Recognition of a bacterial YheU family protein by a nanobody

The surface that the nanobody covers on this bacterial YheU family protein is formed by helix, strands and connecting loops, with hydrophobic side chains lying among charged ones. All structures and changes in binding described here are computed, not measured.

Target sequence: MDSIEIPVERMDRDTLNRVIEEFVSREGTDYGEIDYTLQEKVTQVRQQLESGLAVLIFDRETSTCNILPKN

Starting nanobody: QVQLVESGGGPVEAGGSLRLSCAASGRNVGNASLAWFRQAPGKEREFLSVLILEIDYTSIADSVKGRFTMSRDPAKITVYLQMNGLKPEDTAVYYCAAHILSLGASLKNHEDYDDWGQGTQVTVSS

This is the structural model for those sequences.
């Protein structure tokens, strides 16, 4: 896959928060029947991105961005 | 929201060159993708090129590859479209557009850009 990592460290905080909210809203209602609020899920994803467990990527083939687990 | 101002259009003879400029400003502009599109009369907007500022990634449409080049000013948020070997079919209004990073939006699809400049006319005479 032709993907390029987009560093999140310099990203505007409101922009990063919106992107994470988009991710949680599209993907996140079904993760393990735990009663997490939207903001708790956003916080978890942000921590994953900051720690390197997840990555924000640009996919050159589709010209789109996504958040993926880092492996 | 990103504010965009294009300049550099005008009349040019076939085979000539022009350099378009787009000055971008606004909150979050550093997380923007900046693109050039054009629209000839009676046609849809055509993707030409995009630059993702945060990673300095550039893509250019196959239809203009070899003739058009996108670049940026490293000191400020201004992007350029250098157009060489111009042809009458390049006659169009040229637009600068901005997309603040989001998931799933295609950077080649004009419908996924929310901020647009006013456009600058390029007219190539034969």
């Amino acid at each position: 896959m032709d993907s390029i990592e987009i560093p999140v460290e310099r990203m505007d905080r409101d922009t990063l928060n919106r992107v994470i909210e988009e991710f949680v809203s599209r993907e996140g209602t079904d993760y393990g029947e735990i009663d997490y609020t939207l903001q708790e899920k956003v916080t978890q994803v942000r921590q994953q991105l900051e720690s390197g467990l997840a990555v924000l990527i640009f996919d050159r083939e589709t010209s789109t961005c996504n958040i993926l687990p880092k492996n | 929201q990103v504010q965009l101002v294009e300049s550099g259009g005008g009349p040019v003879e076939a085979g000539g060159s022009l350099r378009l400029s787009c000055a971008a400003s606004g909150r979050n502009v550093g997380n923007a993708s900046l693109a050039w599109f054009r629209q000839a009369p009676g046609k849809e907007r055509e993707f030409l090129s995009v630059l993702i500022l945060e990673i300095d990634y550039t893509s250019i449409a196959d239809s203009v590859k070899g003739r058009f080049t996108m670049s940026r000013d490293p000191a400020k948020i201004t992007v350029y479209l250098q157009m060489n070997g111009l042809k009458p079919e390049d006659t169009a209004v040229y637009y600068c557009a901005a997309h603040i990073l989001s998931l799933g939006a295609s950077l080649k699809n004009h419908e996924d850009y929310d901020d647009w400049g006013q456009g600058t006319q390029v007219t190539v005479s034969s």

Residues are numbered sequentially along each chain, without an antibody numbering scheme. Every mutation is in the binder, and each design is built on and compared with the incumbent, the best design so far.

With p.Leu107Phe, in CDR3, predicted binding is reduced. The ring keeps leucine's packing on target Phe58 and its backbone hydrogen bond to Ser63, and also reaches Cys65. Binder Arg27, however, loses its salt bridge to target Asp12, so the extra bulk may shift the fit.

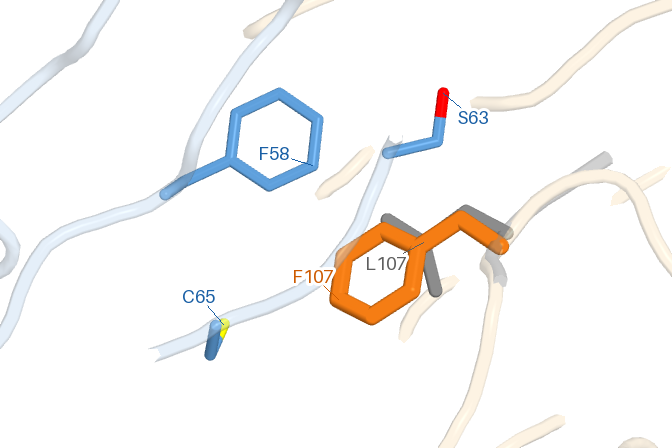
The p.Leu107Phe site with target Phe58, Ser63 and Cys65, showing the old side chain in gray, the new in orange and the target's residues in blue. Only one of the repeated predictions is pictured each time, with dashes for its possible hydrogen bonds; only those that persist from model to model count as bonds in the text.

The CDR3 mutation p.Ser102Arg is predicted to be strongly deleterious. Serine only grazes target Arg18, Val19, Glu22 and Cys65, and with arginine no reliable pose emerges. A long, positive side chain probably lacks room here.

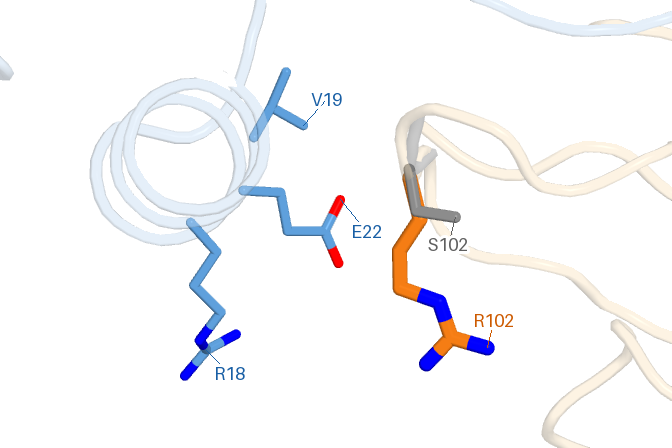
The p.Ser102Arg site with target Arg18, Val19 and Glu22.

Combining p.Ile55Pro+p.Leu101Ile+p.Leu103Tyr+p.Ser106Gln gives a predicted loss. Binder Tyr103 hydrogen-bonds to target Glu27 but gives up leucine's packing on Val19, Cys65 and Ile67. Binder Pro55 adds target Glu5, Ile101 trades target Val19 for Ile6, and Gln106 bonds to the target's Thr62 backbone. The forfeited hydrophobic packing may matter, but no mutation can be singled out.

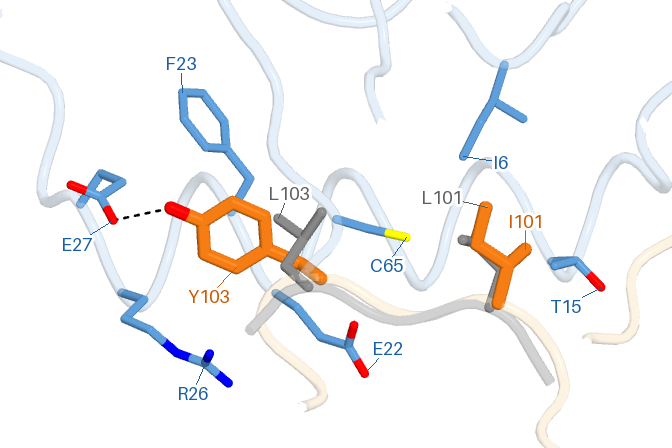
The p.Leu103Tyr and p.Leu101Ile sites with target Ile6, Thr15, Glu22, Phe23, Arg26, Glu27 and Cys65.

Predicted binding falls sharply with p.Arg27Pro+p.Asn28Asp+p.Asn31Asp+p.Leu103Trp, and the model finds no dependable placement. CDR1 loses the arginine that pairs with target Asp12 and Asp14 and gains acids nearby, while a bulky indole replaces the leucine nestled against target Val19, Phe23 and Ile67. Repulsion and crowding are both plausible.

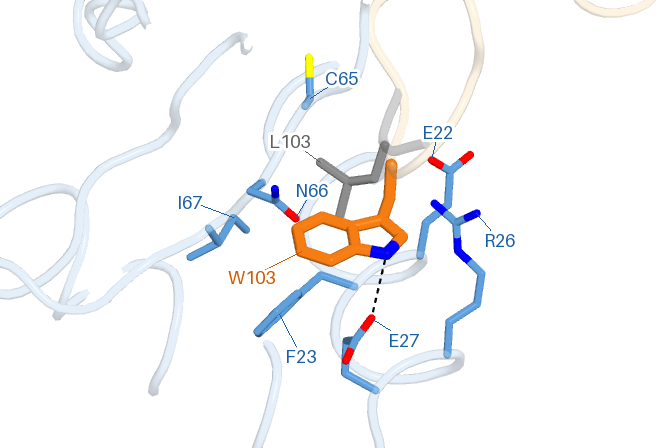
The p.Leu103Trp site with target Glu22, Phe23, Arg26, Glu27, Cys65, Asn66 and Ile67.

The design p.Asn28Ser+p.Tyr57Lys+p.Leu103Val+p.Ser106Pro is predicted to be deleterious. The nanobody adopts another pose, with its Ser28 on target Leu53, Lys57 paired with target Glu40, and Val103 on target Lys41 and Val45. Shortening the leucine and removing the aromatic ring may together undermine the original site.

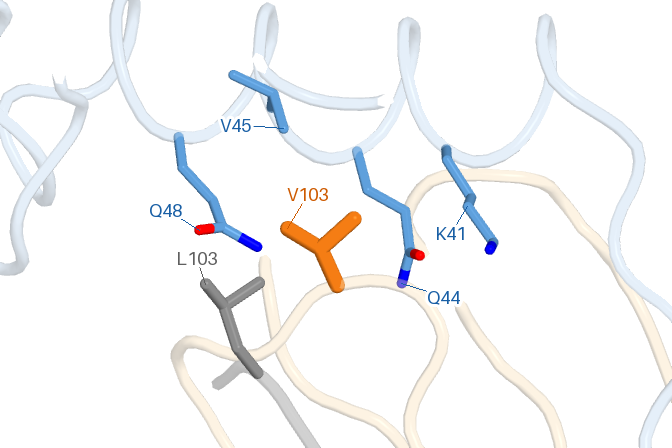
The p.Leu103Val site, with the old binder laid onto the new pose, and target Lys41, Gln44, Val45 and Gln48.

For p.Ser106Glu, predicted binding is essentially unchanged. Serine brushes target Thr62, Ser63 and Thr64, whereas glutamate rests on Thr64 without forming a salt bridge. This CDR3 position seems tolerant, and the incumbent stays.

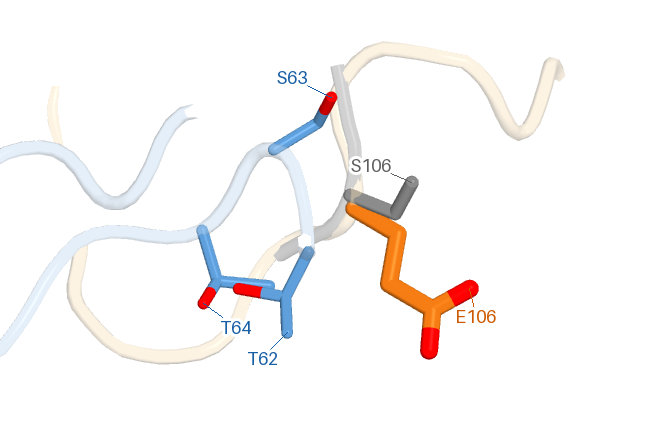
The p.Ser106Glu site with target Thr62, Ser63 and Thr64.

A large predicted loss follows p.Ile100Leu. This CDR3 isoleucine scarcely meets target Thr15 and Arg18, yet its isomer leaves no credible pose. Direct contacts do not explain this; branching at the beta carbon may help shape the loop.

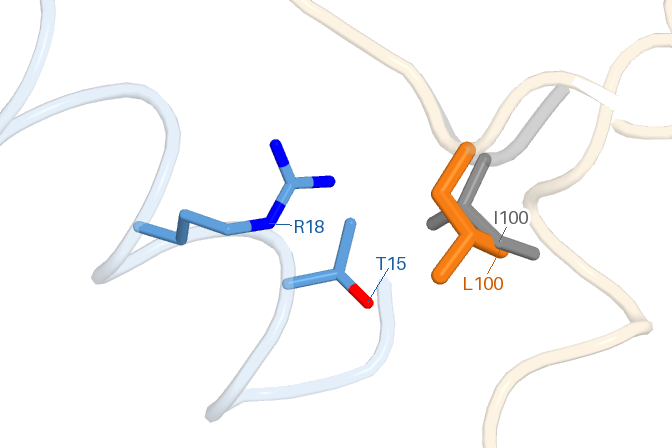
The p.Ile100Leu site with target Thr15 and Arg18.

On its own, p.Leu101Ile improves predicted binding and becomes the incumbent. Like leucine, isoleucine packs on target Met11 and Cys65 and hydrogen-bonds through its backbone to Arg18, but it exchanges Val19 for Ile6 and Leu56. Its shape apparently suits this hydrophobic patch better, which suggests that the earlier combination containing it suffers from its other mutations.

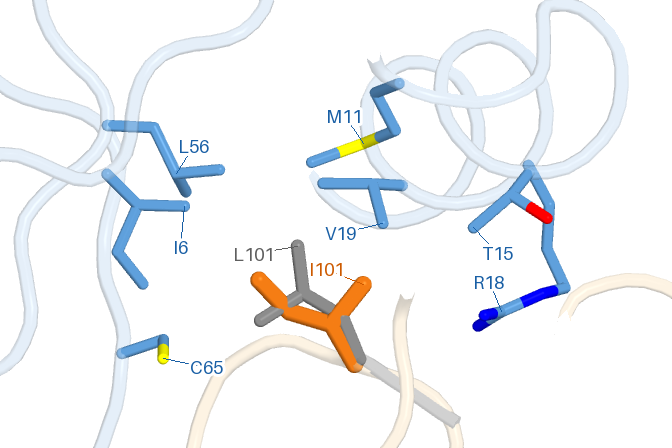
The p.Leu101Ile site with target Ile6, Met11, Thr15, Arg18, Val19, Leu56 and Cys65.

Introducing p.Ala105Gln reduces predicted binding. Alanine lies lightly against target Ser63, Thr64 and Cys65, and glutamine skims only the first two. The longer side chain finds no partner and may disturb neighboring Gly104, which pairs its backbone with target Cys65.

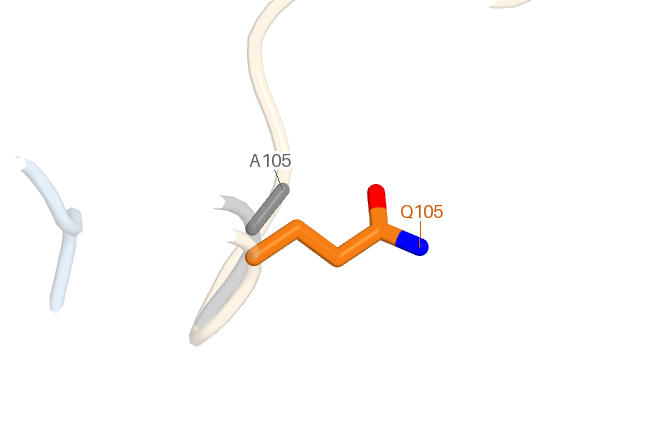
The p.Ala105Gln site, with no target residue near enough to draw.

With p.Ile100Trp, predicted binding is greatly reduced. Isoleucine's slight contact with target Thr15 and Arg18 gives way to a complex that cannot be modelled with confidence. As with leucine, a distorted CDR3 is a possible cause.

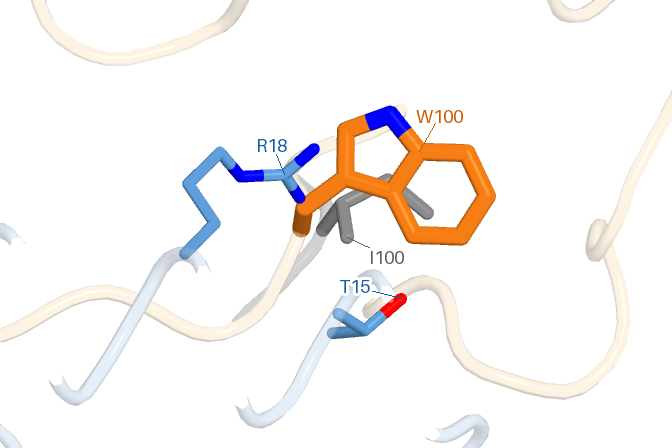
The p.Ile100Trp site with target Thr15 and Arg18.

The substitution p.Ala105Thr is predicted to be deleterious. Threonine touches the target's Ser63 to Cys65 strand as faintly as alanine does, and binder Ser102 even gains a hydrogen bond to target Glu22. The contacts give no clear reason, though both replacements suggest a preference for a small residue.

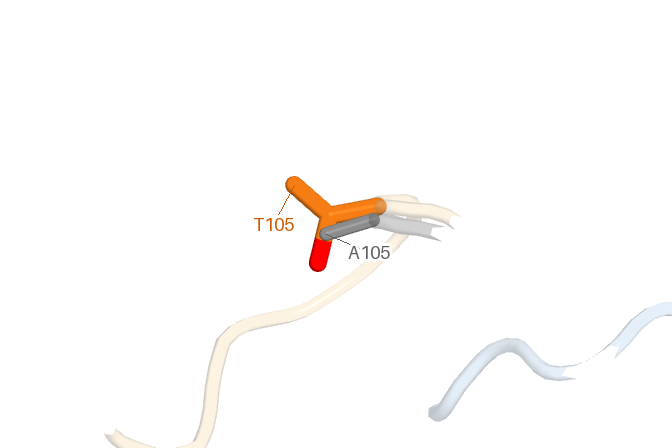
The p.Ala105Thr site, with no target residue near enough to draw.

In CDR2, p.Glu54Ile brings a predicted gain and is carried forward. Glutamate packs only on target Ile6 in the incumbent, while isoleucine also covers Arg10 and Met11. Replacing a charge with hydrocarbon beside this patch probably outweighs the losses elsewhere: binder Arg27 releases target Asp12, and binder Ile101 leaves target Ile6 and Cys65.

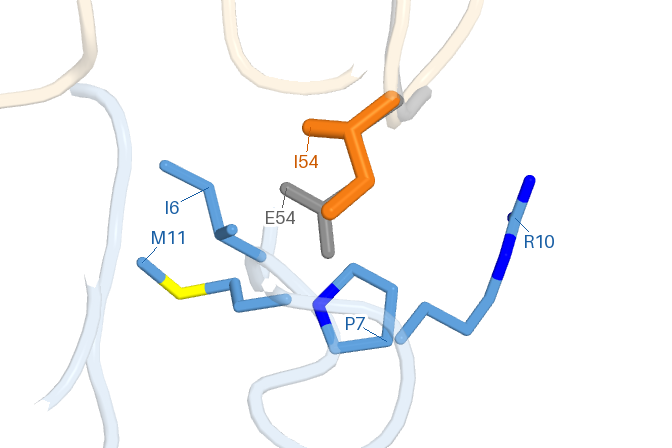
The p.Glu54Ile site with target Ile6, Pro7, Arg10 and Met11.

Together, p.Asn28Tyr+p.Asn31Asp+p.Thr58Ile+p.Lys108Leu are predicted to be beneficial, and the design becomes the incumbent. Where binder Asn28 makes only glancing contact, tyrosine packs on target Asp12 and Asp14 and hydrogen-bonds to the latter. Binder Asp31 keeps the bond to the target's Asp12 backbone and adds one to Thr15, but stops packing on Met11 and Asp12. Binder Leu108 rests on target Ser63 as lysine does, and binder position 58 stays clear of the target. The new CDR1 hydrogen bonds may help, although the credit cannot be divided.

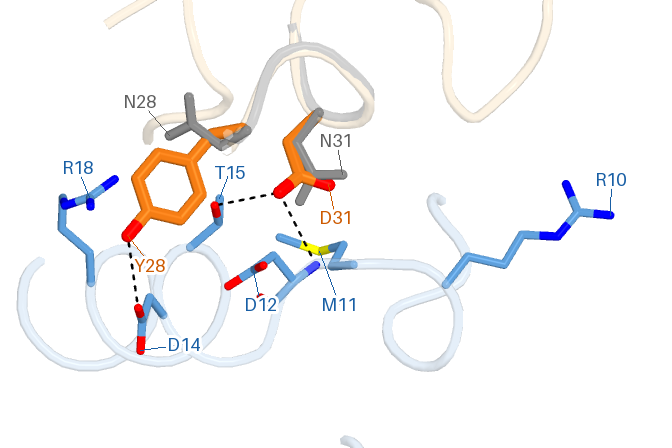
The p.Asn31Asp and p.Asn28Tyr sites with target Arg10, Met11, Asp12, Asp14, Thr15 and Arg18.

Predicted binding is reduced by p.Ile100Ser. Serine loses the light touch on target Thr15, binder Asp31 now lies close to the like charge of target Asp12, and binder Ile54 slips off target Pro7. With smaller, isomeric and larger replacements all disfavored, Ile100 seems to position the surrounding loops.

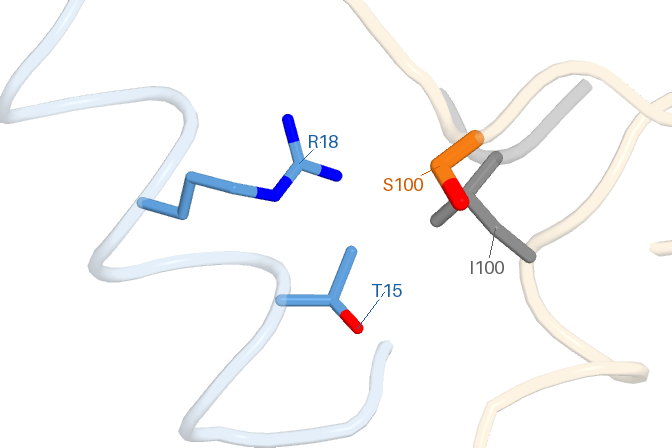
The p.Ile100Ser site with target Thr15 and Arg18.

The mutation p.His110Tyr is predicted to be neutral. Neither ring makes lasting contact with the target from this part of CDR3, and the incumbent is retained.

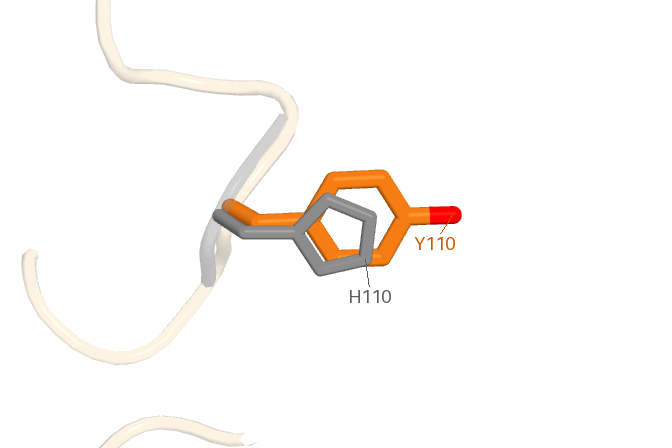
The p.His110Tyr site, with no target residue near enough to draw.

Making p.Ile54Leu leaves predicted binding about the same, so isoleucine stays. Leucine still covers target Ile6, Arg10 and Met11, but lacks the Pro7 contact and backbone bond to Arg10 seen in the incumbent. Binder Ile101 shifts from target Met11 to Ile6 and Cys65, suggesting that the two aliphatic residues can share this patch in different ways.

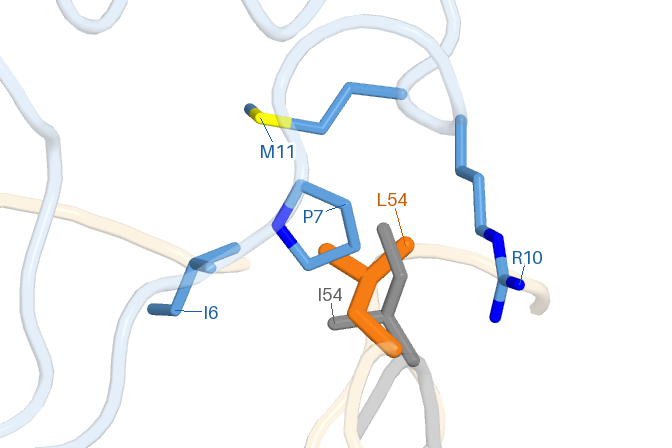
The p.Ile54Leu site with target Ile6, Pro7, Arg10 and Met11.

For p.Tyr57Arg, in CDR2, the result is a predicted loss. Tyrosine packs on target Ile4, Phe58 and Arg60, whereas arginine keeps only Ile4 and brings its positive charge near Arg60. Binder Ile54 also loses target Pro7. Lost aromatic packing and repulsion probably both contribute.

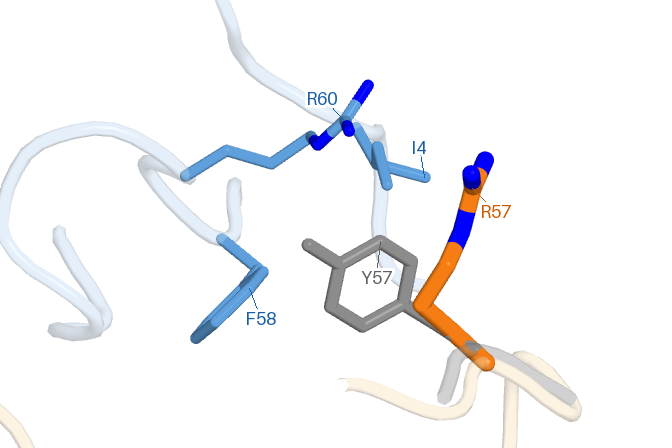
The p.Tyr57Arg site with target Ile4, Phe58 and Arg60.

The best design overall carries p.Asn28Tyr+p.Asn31Asp+p.Glu54Ile+p.Thr58Ile+p.Leu101Ile+p.Lys108Leu. Its predicted binding is greatly improved over the start, and its interface is modelled with confidence.

Final nanobody: QVQLVESGGGPVEAGGSLRLSCAASGRYVGDASLAWFRQAPGKEREFLSVLILIIDYISIADSVKGRFTMSRDPAKITVYLQMNGLKPEDTAVYYCAAHIISLGASLLNHEDYDDWGQGTQVTVSS

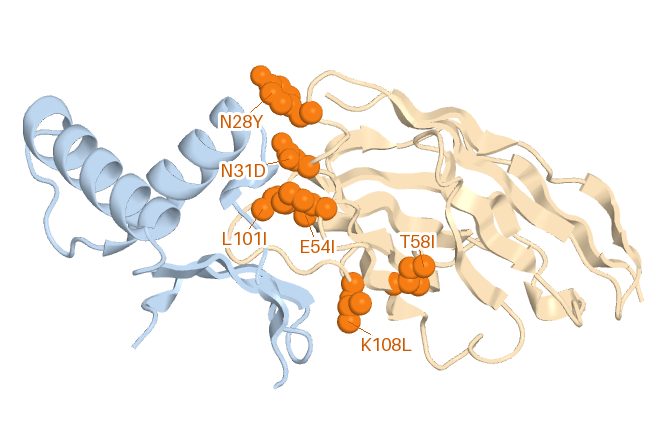
The whole final complex, with the target pale blue, the binder pale orange and side chains that differ from the start as orange spheres.

The predictions favor hydrophobic side chains of the right shape, bordered by polar contacts. The target patch around Ile6 and Met11 suits isoleucine or leucine at binder position 54 and isoleucine at 101. Binder Tyr57, with Ile52, Ile55 and Leu107, covers the strand surface around target Ile4 and Phe58. Binder Leu103 fits against target Val19, Phe23 and Ile67, although its replacements are tested only in combination, and the backbones of binder Gly104 and Leu107 pair with target Cys65 and Ser63. At the acidic edge, binder Arg27 and Tyr28 engage target Asp12 and Asp14, while binder Asp31 hydrogen-bonds to target Thr15.

The predictions also favor keeping binder Ile100, Ser102 and Ala105, however little they touch the target. They argue against a positive charge at binder position 57, beside target Arg60, and against added bulk at binder positions 102, 105 and 107.